# Binding a ferredoxin surface of rings and charges

How can a binder cover exposed hydrophobic side chains while also satisfying the charges beside them? That was the problem posed by this largely helical site on a ferredoxin from Bacillaceae, where aromatic rings and leucines lay among acidic and basic residues.

Target sequence: MGGQMAIGSSLLHTVQHCEATCEHMVTHLIGLPHDDRRDVQILLVRDCADMCTLMAKYLARDSFFSKALANSCAYVCEQCALECSKFPDQMSQNCAQVCQHCAQACRAFAA

Starting minibinder, 87 residues: EEEEEEEEEEVDLESGYTKKERKELLKDIVNEDAAEILNLLDEKKSTYEKMIKLGISKKRAKQYQKRIDDIEAIKQRTLEKVEELNN

A model of the two together, with the target as the first chain:
Amino acid sequence: MGGQMAIGSSLLHTVQHCEATCEHMVTHLIGLPHDDRRDVQILLVRDCADMCTLMAKYLARDSFFSKALANSCAYVCEQCALECSKFPDQMSQNCAQVCQHCAQACRAFAA
Amino acid sequence: EEEEEEEEEEVDLESGYTKKERKELLKDIVNEDAAEILNLLDEKKSTYEKMIKLGISKKRAKQYQKRIDDIEAIKQRTLEKVEELNN
């Protein structure tokens, strides 16, 4: 019983942190001189942020789609983490770690 | 599987809804959430389609096509869940 609230609260925090990290990454990347190598990264961090925003919303309302969305969120976060890990700058590496952790948490929740 | 015929005007004393009314309300909520997911996925797909049409490199177009294909798979799973919940 008590574990549900703690687990849900922990996952909600993880997802919200991932959302904020990805949003910050979008702002950072947009501020750089255009670099074609980052185009995929920009799209994926935007996708990840949007998925995490919706994931947090569905967790809070206990949506019937929470587990289905968690699988999708995990997929997008995994792809975002892989792309961010290709870039050597600290912000990209941090974003990759945050997205990987979020994906793992979403997978565990959906299982 | 086929236990359900038509139901049941019985009102739940705590909620004030019939079983049929609760089922319809839940169906509306499911449809609203699904529409939100599908609209977001369609937006993301459209962005990748536009990038491909801009005549980018073949390597980049292949990456974006894979994202489109993955989005379509996610949309299909979402639609299957809607059908499951609405039947």
């Amino acid at each position: 019983m008590g574990g549900q609230m703690a687990i849900g609260s922990s996952l909600l925090h993880t997802v919200q942190h991932c959302e904020a990290t990805c949003e910050h990454m979008v702002t950072h990347l947009i501020g750089l001189p255009h670099d074609d190598r980052r185009d995929v990264q920009i799209l994926l961090v935007r996708d990840c942020a949007d998925m995490c925003t919706l994931m947090a919303k569905y967790l809070a309302r206990d949506s019937f789609f929470s587990k289905a969305l968690a699988n999708s969120c995990a997929y997008v976060c995994e792809q975002c983490a892989l792309e961010c890990s290709k870039f050597p700058d600290q912000m990209s590496q941090n974003c990759a770690q945050v997205c990987q952790h979020c994906a793992q948490a979403c997978r565990a929740f959906a299982a | 599987e086929e236990e359900e015929e038509e139901e049941e005007e019985e009102v739940d004393l705590e909620s004030g809804y019939t079983k049929k009314e609760r089922k319809e309300l839940l169906k509306d909520i499911v449809n609203e959430d699904a529409a939100e997911i599908l609209n977001l996925l369609d937006e993301k797909k459209s962005t990748y389609e536009k990038m491909i049409k801009l005549g980018i490199s073949k390597k980049r177009a292949k990456q974006y096509q894979k994202r489109i294909d993955d989005i379509e798979a996610i949309k299909q799973r979402t639609l299957e869940k809607v059908e499951e919940l609405n039947n």

Every structure and binding effect described here was computed, not measured. The binder met the target with two helices, and each variant was made from, and compared with, the best design so far.

## Hydrophobic contacts on both helices

L26K replaced a helix 1 leucine that rested against target F64. Predicted binding held about level, and the mutation was not kept. The lysine still touched F64, perhaps through its hydrocarbon stem, and binder E36 gained a salt bridge to target R61.

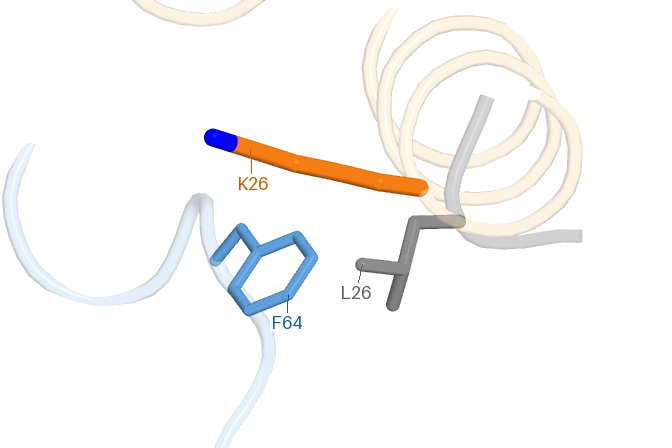
L26K beside target F64, with the old side chain in gray, the new one in orange and the target residue in blue. Dashes in these pictures mark polar contacts in a single prediction; the discussion ignores those that don't recur across predictions.

R67G removed a helix 2 side chain that lay against target L44. Given this mutation, the binder was expected to bind less well, so arginine stayed. No reliable pose emerged, but glycine probably gave up that packing and made the helix more flexible.

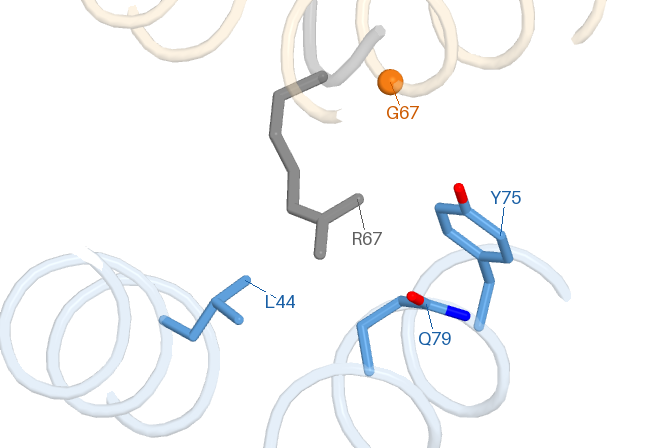
R67G with target L44, Y75 and Q79.

A34N changed a helix 1 alanine in contact with target F65. It was classed as lowering predicted affinity and was dropped. The complex could not be modelled with confidence; asparagine may have been too bulky and polar so close to the ring.

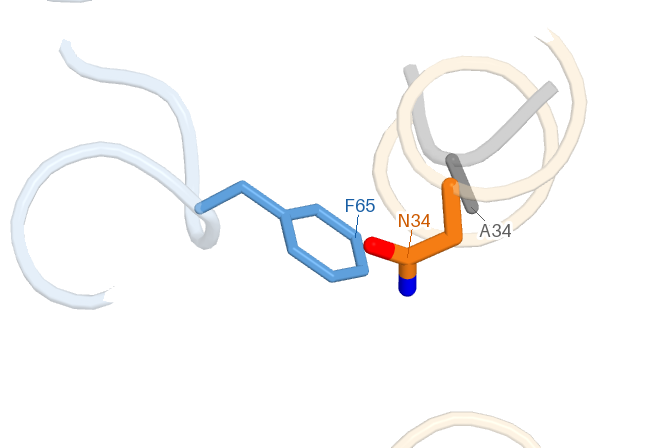
A34N laid onto the earlier design's pose, beside target F65.

## Around target Y58, R61 and F65

D33E lengthened an acidic side chain on helix 1. The aspartate had formed a salt bridge with target R61, a hydrogen bond to S63 and a backbone hydrogen bond to Y58, while touching Y58 and F65. Swapped into the starting design, glutamate greatly boosted predicted binding, and this became the best design so far. It kept the same partners, while binder I74 lost contact with target Y75, so the contacts alone did not explain the gain. The extra methylene may have improved the geometry, and glutamate also generally favors helices more than aspartate does.

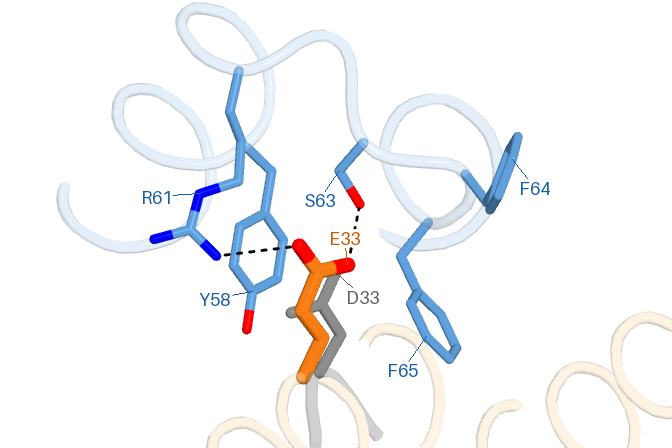
D33E among target Y58, R61, S63, F64 and F65.

E33L exchanged that glutamate, with its links to target Y58, R61 and S63, for a hydrophobic residue. Were it adopted, the target was predicted to be held far more weakly, so it was set aside. No dependable pose was found, plausibly because a leucine side chain could neither pair with R61 nor hydrogen-bond to S63.

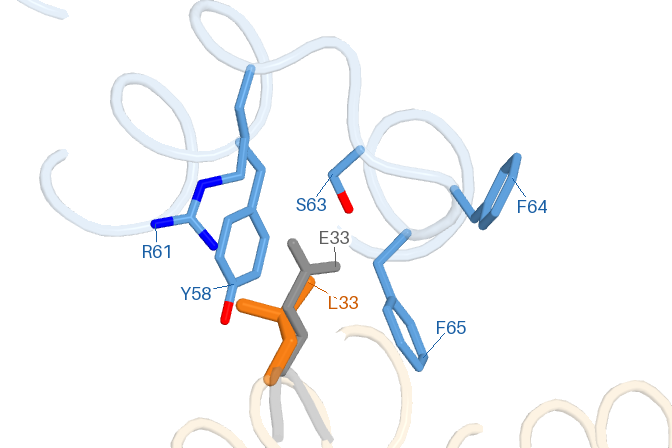
E33L laid onto the earlier design's pose, with target Y58, R61, S63, F64 and F65.

L85K altered a helix 2 leucine that covered target F64 and F65. The computed verdict was far worse binding, and leucine remained. Lysine reached only F64. Binder K81 also lost target F65 and binder R67 lost target L44, although binder L40 gained target M51. A charged tip was probably a poor cover for the two rings.

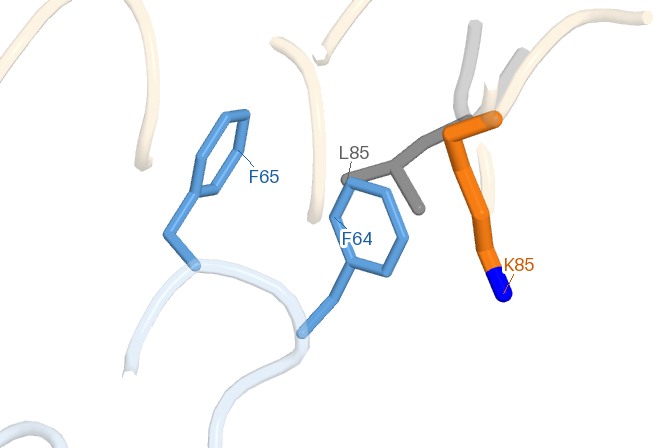
L85K beside target F64 and F65.

E33K reversed the charge of the helix 1 residue paired with target R61. Here the consequence was a large fall in predicted binding, and glutamate was retained. The binding geometry was uncertain, but trading a salt bridge for repulsion was a likely cause. Together with the leucine result, this suggested that the position needed an acid.

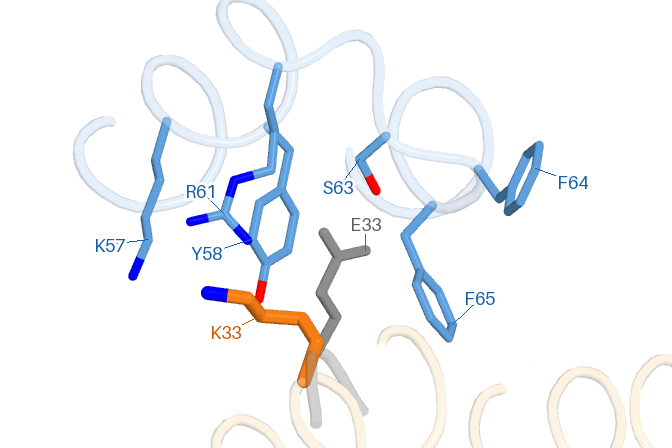
E33K laid onto the earlier design's pose, with target K57, Y58, R61, S63, F64 and F65.

A34S added a hydroxyl to the helix 1 alanine against target F65. With this mutation, the binder was expected to bind much as before, and alanine stayed. Serine preserved the F65 contact, suggesting that asparagine's difficulty had been size or shape more than polarity alone.

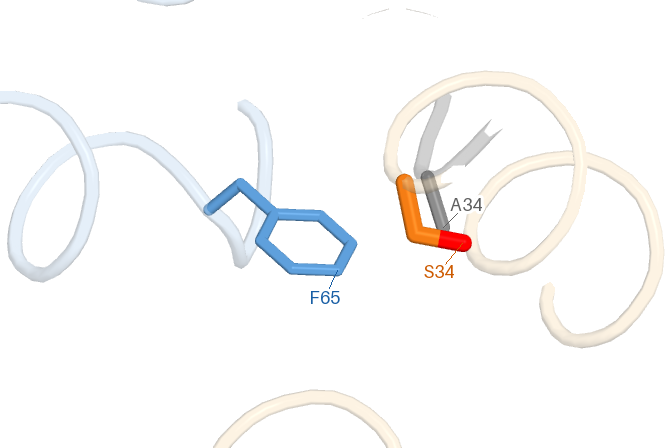
A34S beside target F65.

L85F put an aromatic ring in place of the helix 2 leucine on target F64 and F65. It was rated roughly neutral for predicted affinity and was not carried forward. Phenylalanine touched only F64, and binder K81 picked up target A68. Since lysine had also lost F65 but fared far worse, hydrophobic character at position 85 may have mattered more than touching both rings.

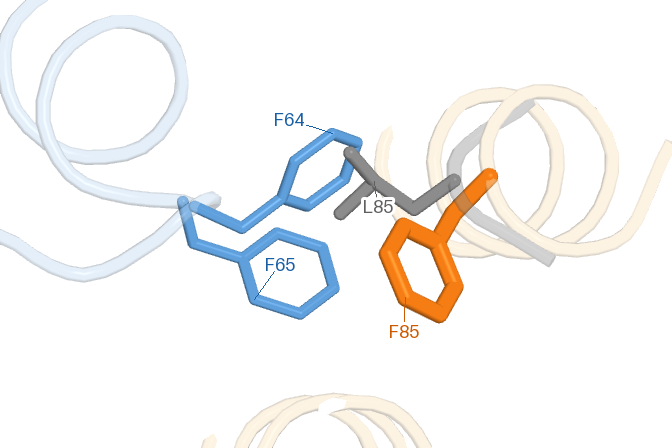
L85F beside target F64 and F65.

E36P replaced a helix 1 glutamate that made a salt bridge with target K57 and a hydrogen bond to Y58. Introduced into the best design so far, it severely impaired predicted binding and was discarded. No trustworthy pose resulted. Proline could form neither side-chain interaction and, lacking a backbone amide hydrogen, probably disturbed the helix too. This variant could not separate those effects.

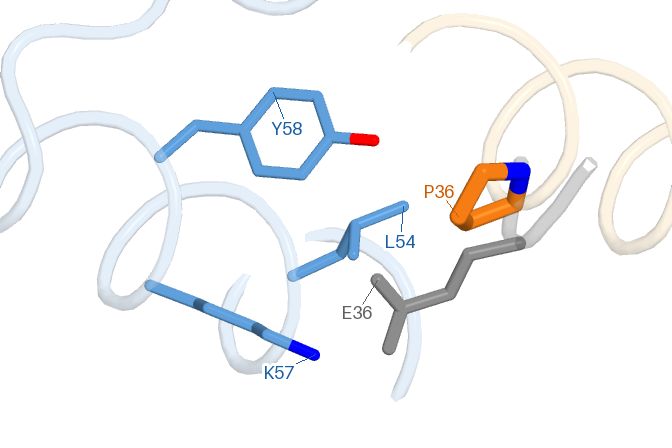
E36P with target L54, K57 and Y58.

## Helix 2 across target Y75

I74M changed a branched helix 2 residue that, in the best design so far, touched only target S72. With methionine adopted, the target was predicted to be held more tightly, and the mutation was kept. M74 met both S72 and Y75, probably because its longer, flexible chain could reach across to the ring.

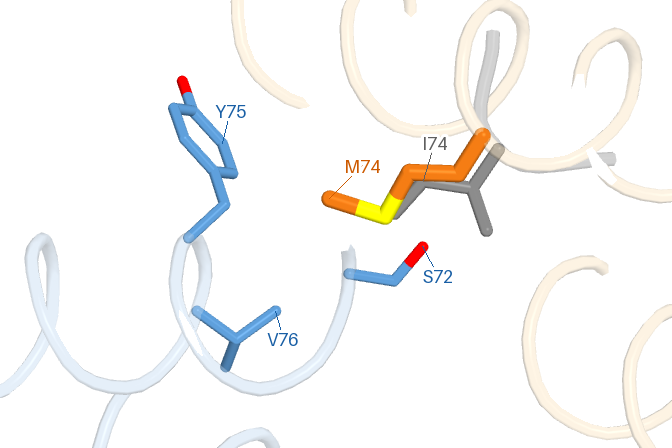
I74M with target S72, Y75 and V76.

R67Y replaced the helix 2 arginine lying against target L44. The prediction came out as better binding, giving a new best design so far. Tyrosine retained L44 and added target Q79. Read alongside glycine, this suggested that the position rewarded packing surface and did not require a positive charge.

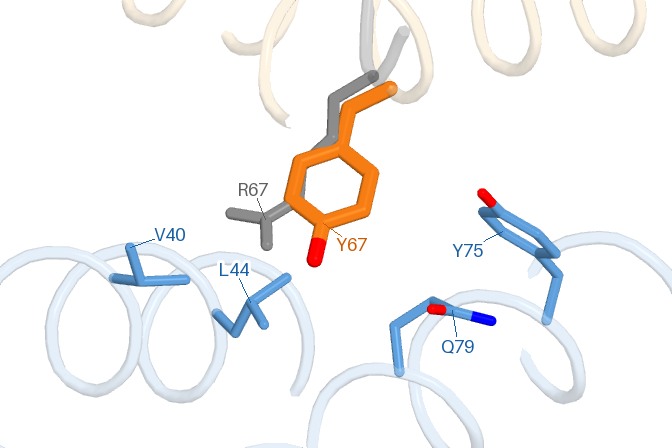
R67Y with target V40, L44, Y75 and Q79.

M51Q and D70A came together. Binder M51, on helix 1, only grazed target L43, while binder D70, on helix 2, lay against target Y75 and hydrogen-bonded to it. For this pair, predicted binding improved, and both were carried forward. Q51 still just brushed L43, and A70 kept the Y75 packing without the hydrogen bond. Binder L40 lost target M51, and binder K44 no longer sat near the like charge of target R46. Easing that repulsion, or sparing a carboxylate the cost of partial burial, may have helped, but neither mutation could be credited alone.

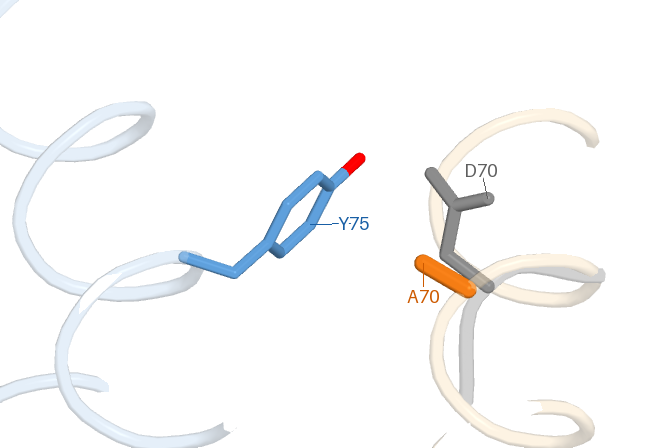
D70A beside target Y75.

A70L enlarged the new alanine facing target Y75. Given leucine, the binder was expected to bind less well, so alanine remained. Leucine still touched Y75, and binder Y67 gained a hydrogen bond to target D47, so no lost contact accounted for the decline. The space may simply have suited a smaller side chain.

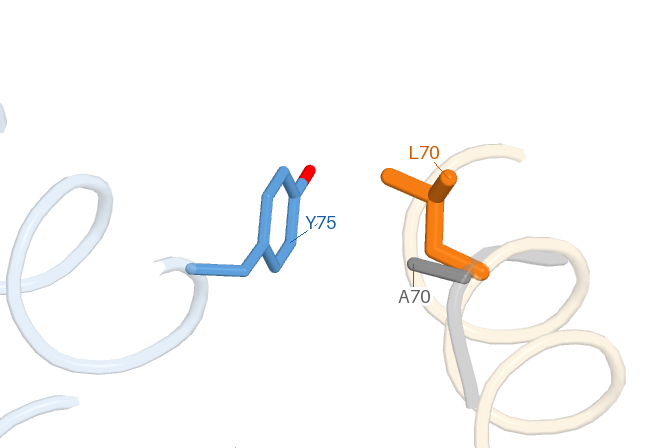
A70L beside target Y75.

## On and off the binding face of helix 1

K50E reversed the charge of a helix 1 residue with no consistent partner on the target. It registered as about neutral for predicted affinity and was not kept. Glutamate found no lasting partner either, which probably explained the indifference to charge.

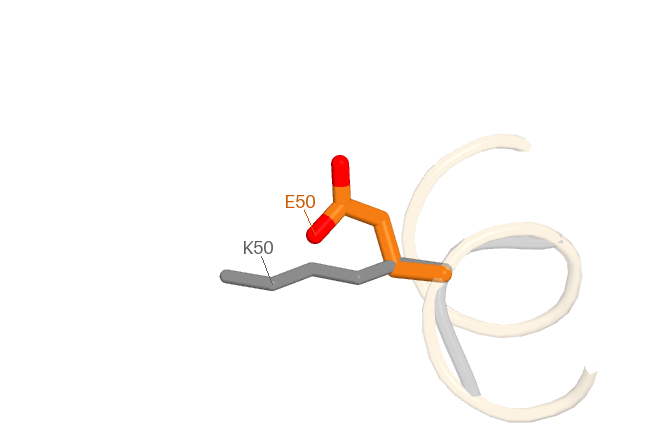
K50E, with no target residue close enough to be drawn.

I37F enlarged a helix 1 isoleucine nestled against target Y58, F65 and L69. Placed in the best design so far, it left predicted binding about unchanged, and isoleucine stayed. The ring kept F65 and L69 but traded Y58 for target M51 and L54. Binder L40 gained target L54 and binder K81 gained target A68, whereas binder V30 lost target F64 and binder K81 and V82 lost target F65. Gains and losses appeared to cancel.

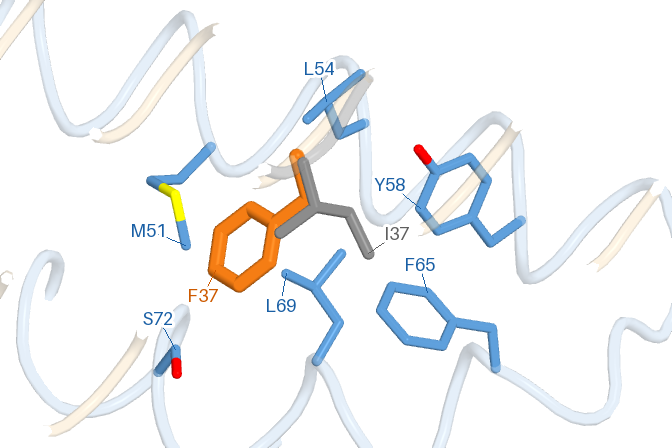
I37F among target M51, L54, Y58, F65, L69 and S72.

## The whole interface

The overall best design carried D33E, M51Q, R67Y, D70A and I74M. It was predicted to bind far better than the starting design, and its interface was modelled with confidence.

Final sequence: EEEEEEEEEEVDLESGYTKKERKELLKDIVNEEAAEILNLLDEKKSTYEKQIKLGISKKRAKQYQKYIDAIEAMKQRTLEKVEELNN

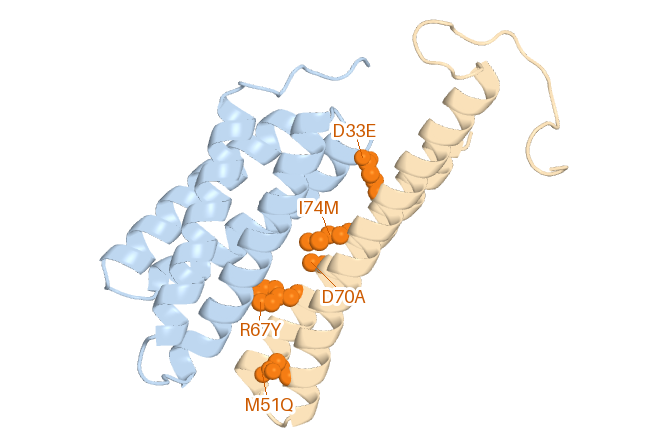
The final complex, with the target in pale blue, the binder in pale orange and the side chains that differ from the start as orange spheres.

On helix 1, the predictions favored an acid at binder position 33, glutamate above aspartate, facing target R61 and S63. Beside it, they favored a small residue at 34 against target F65 and accepted either isoleucine or phenylalanine at 37. Binder E36 paired with target K57, although only proline was tried in its place. The final model also paired binder K44 with target D47 and D50, and binder R60 with target D39, but no variant tested those positions.

On helix 2, the predictions favored packing matched to the available space: tyrosine at 67 against target L44 and Q79, alanine over leucine at 70 against target Y75, methionine at 74 across target S72 and Y75, and a hydrophobic residue at 85 by target F64 and F65. They disfavored leucine or lysine at binder position 33, asparagine at 34 and lysine at 85, along with helix-weakening residues at contact positions, as with proline at 36 and glycine at 67.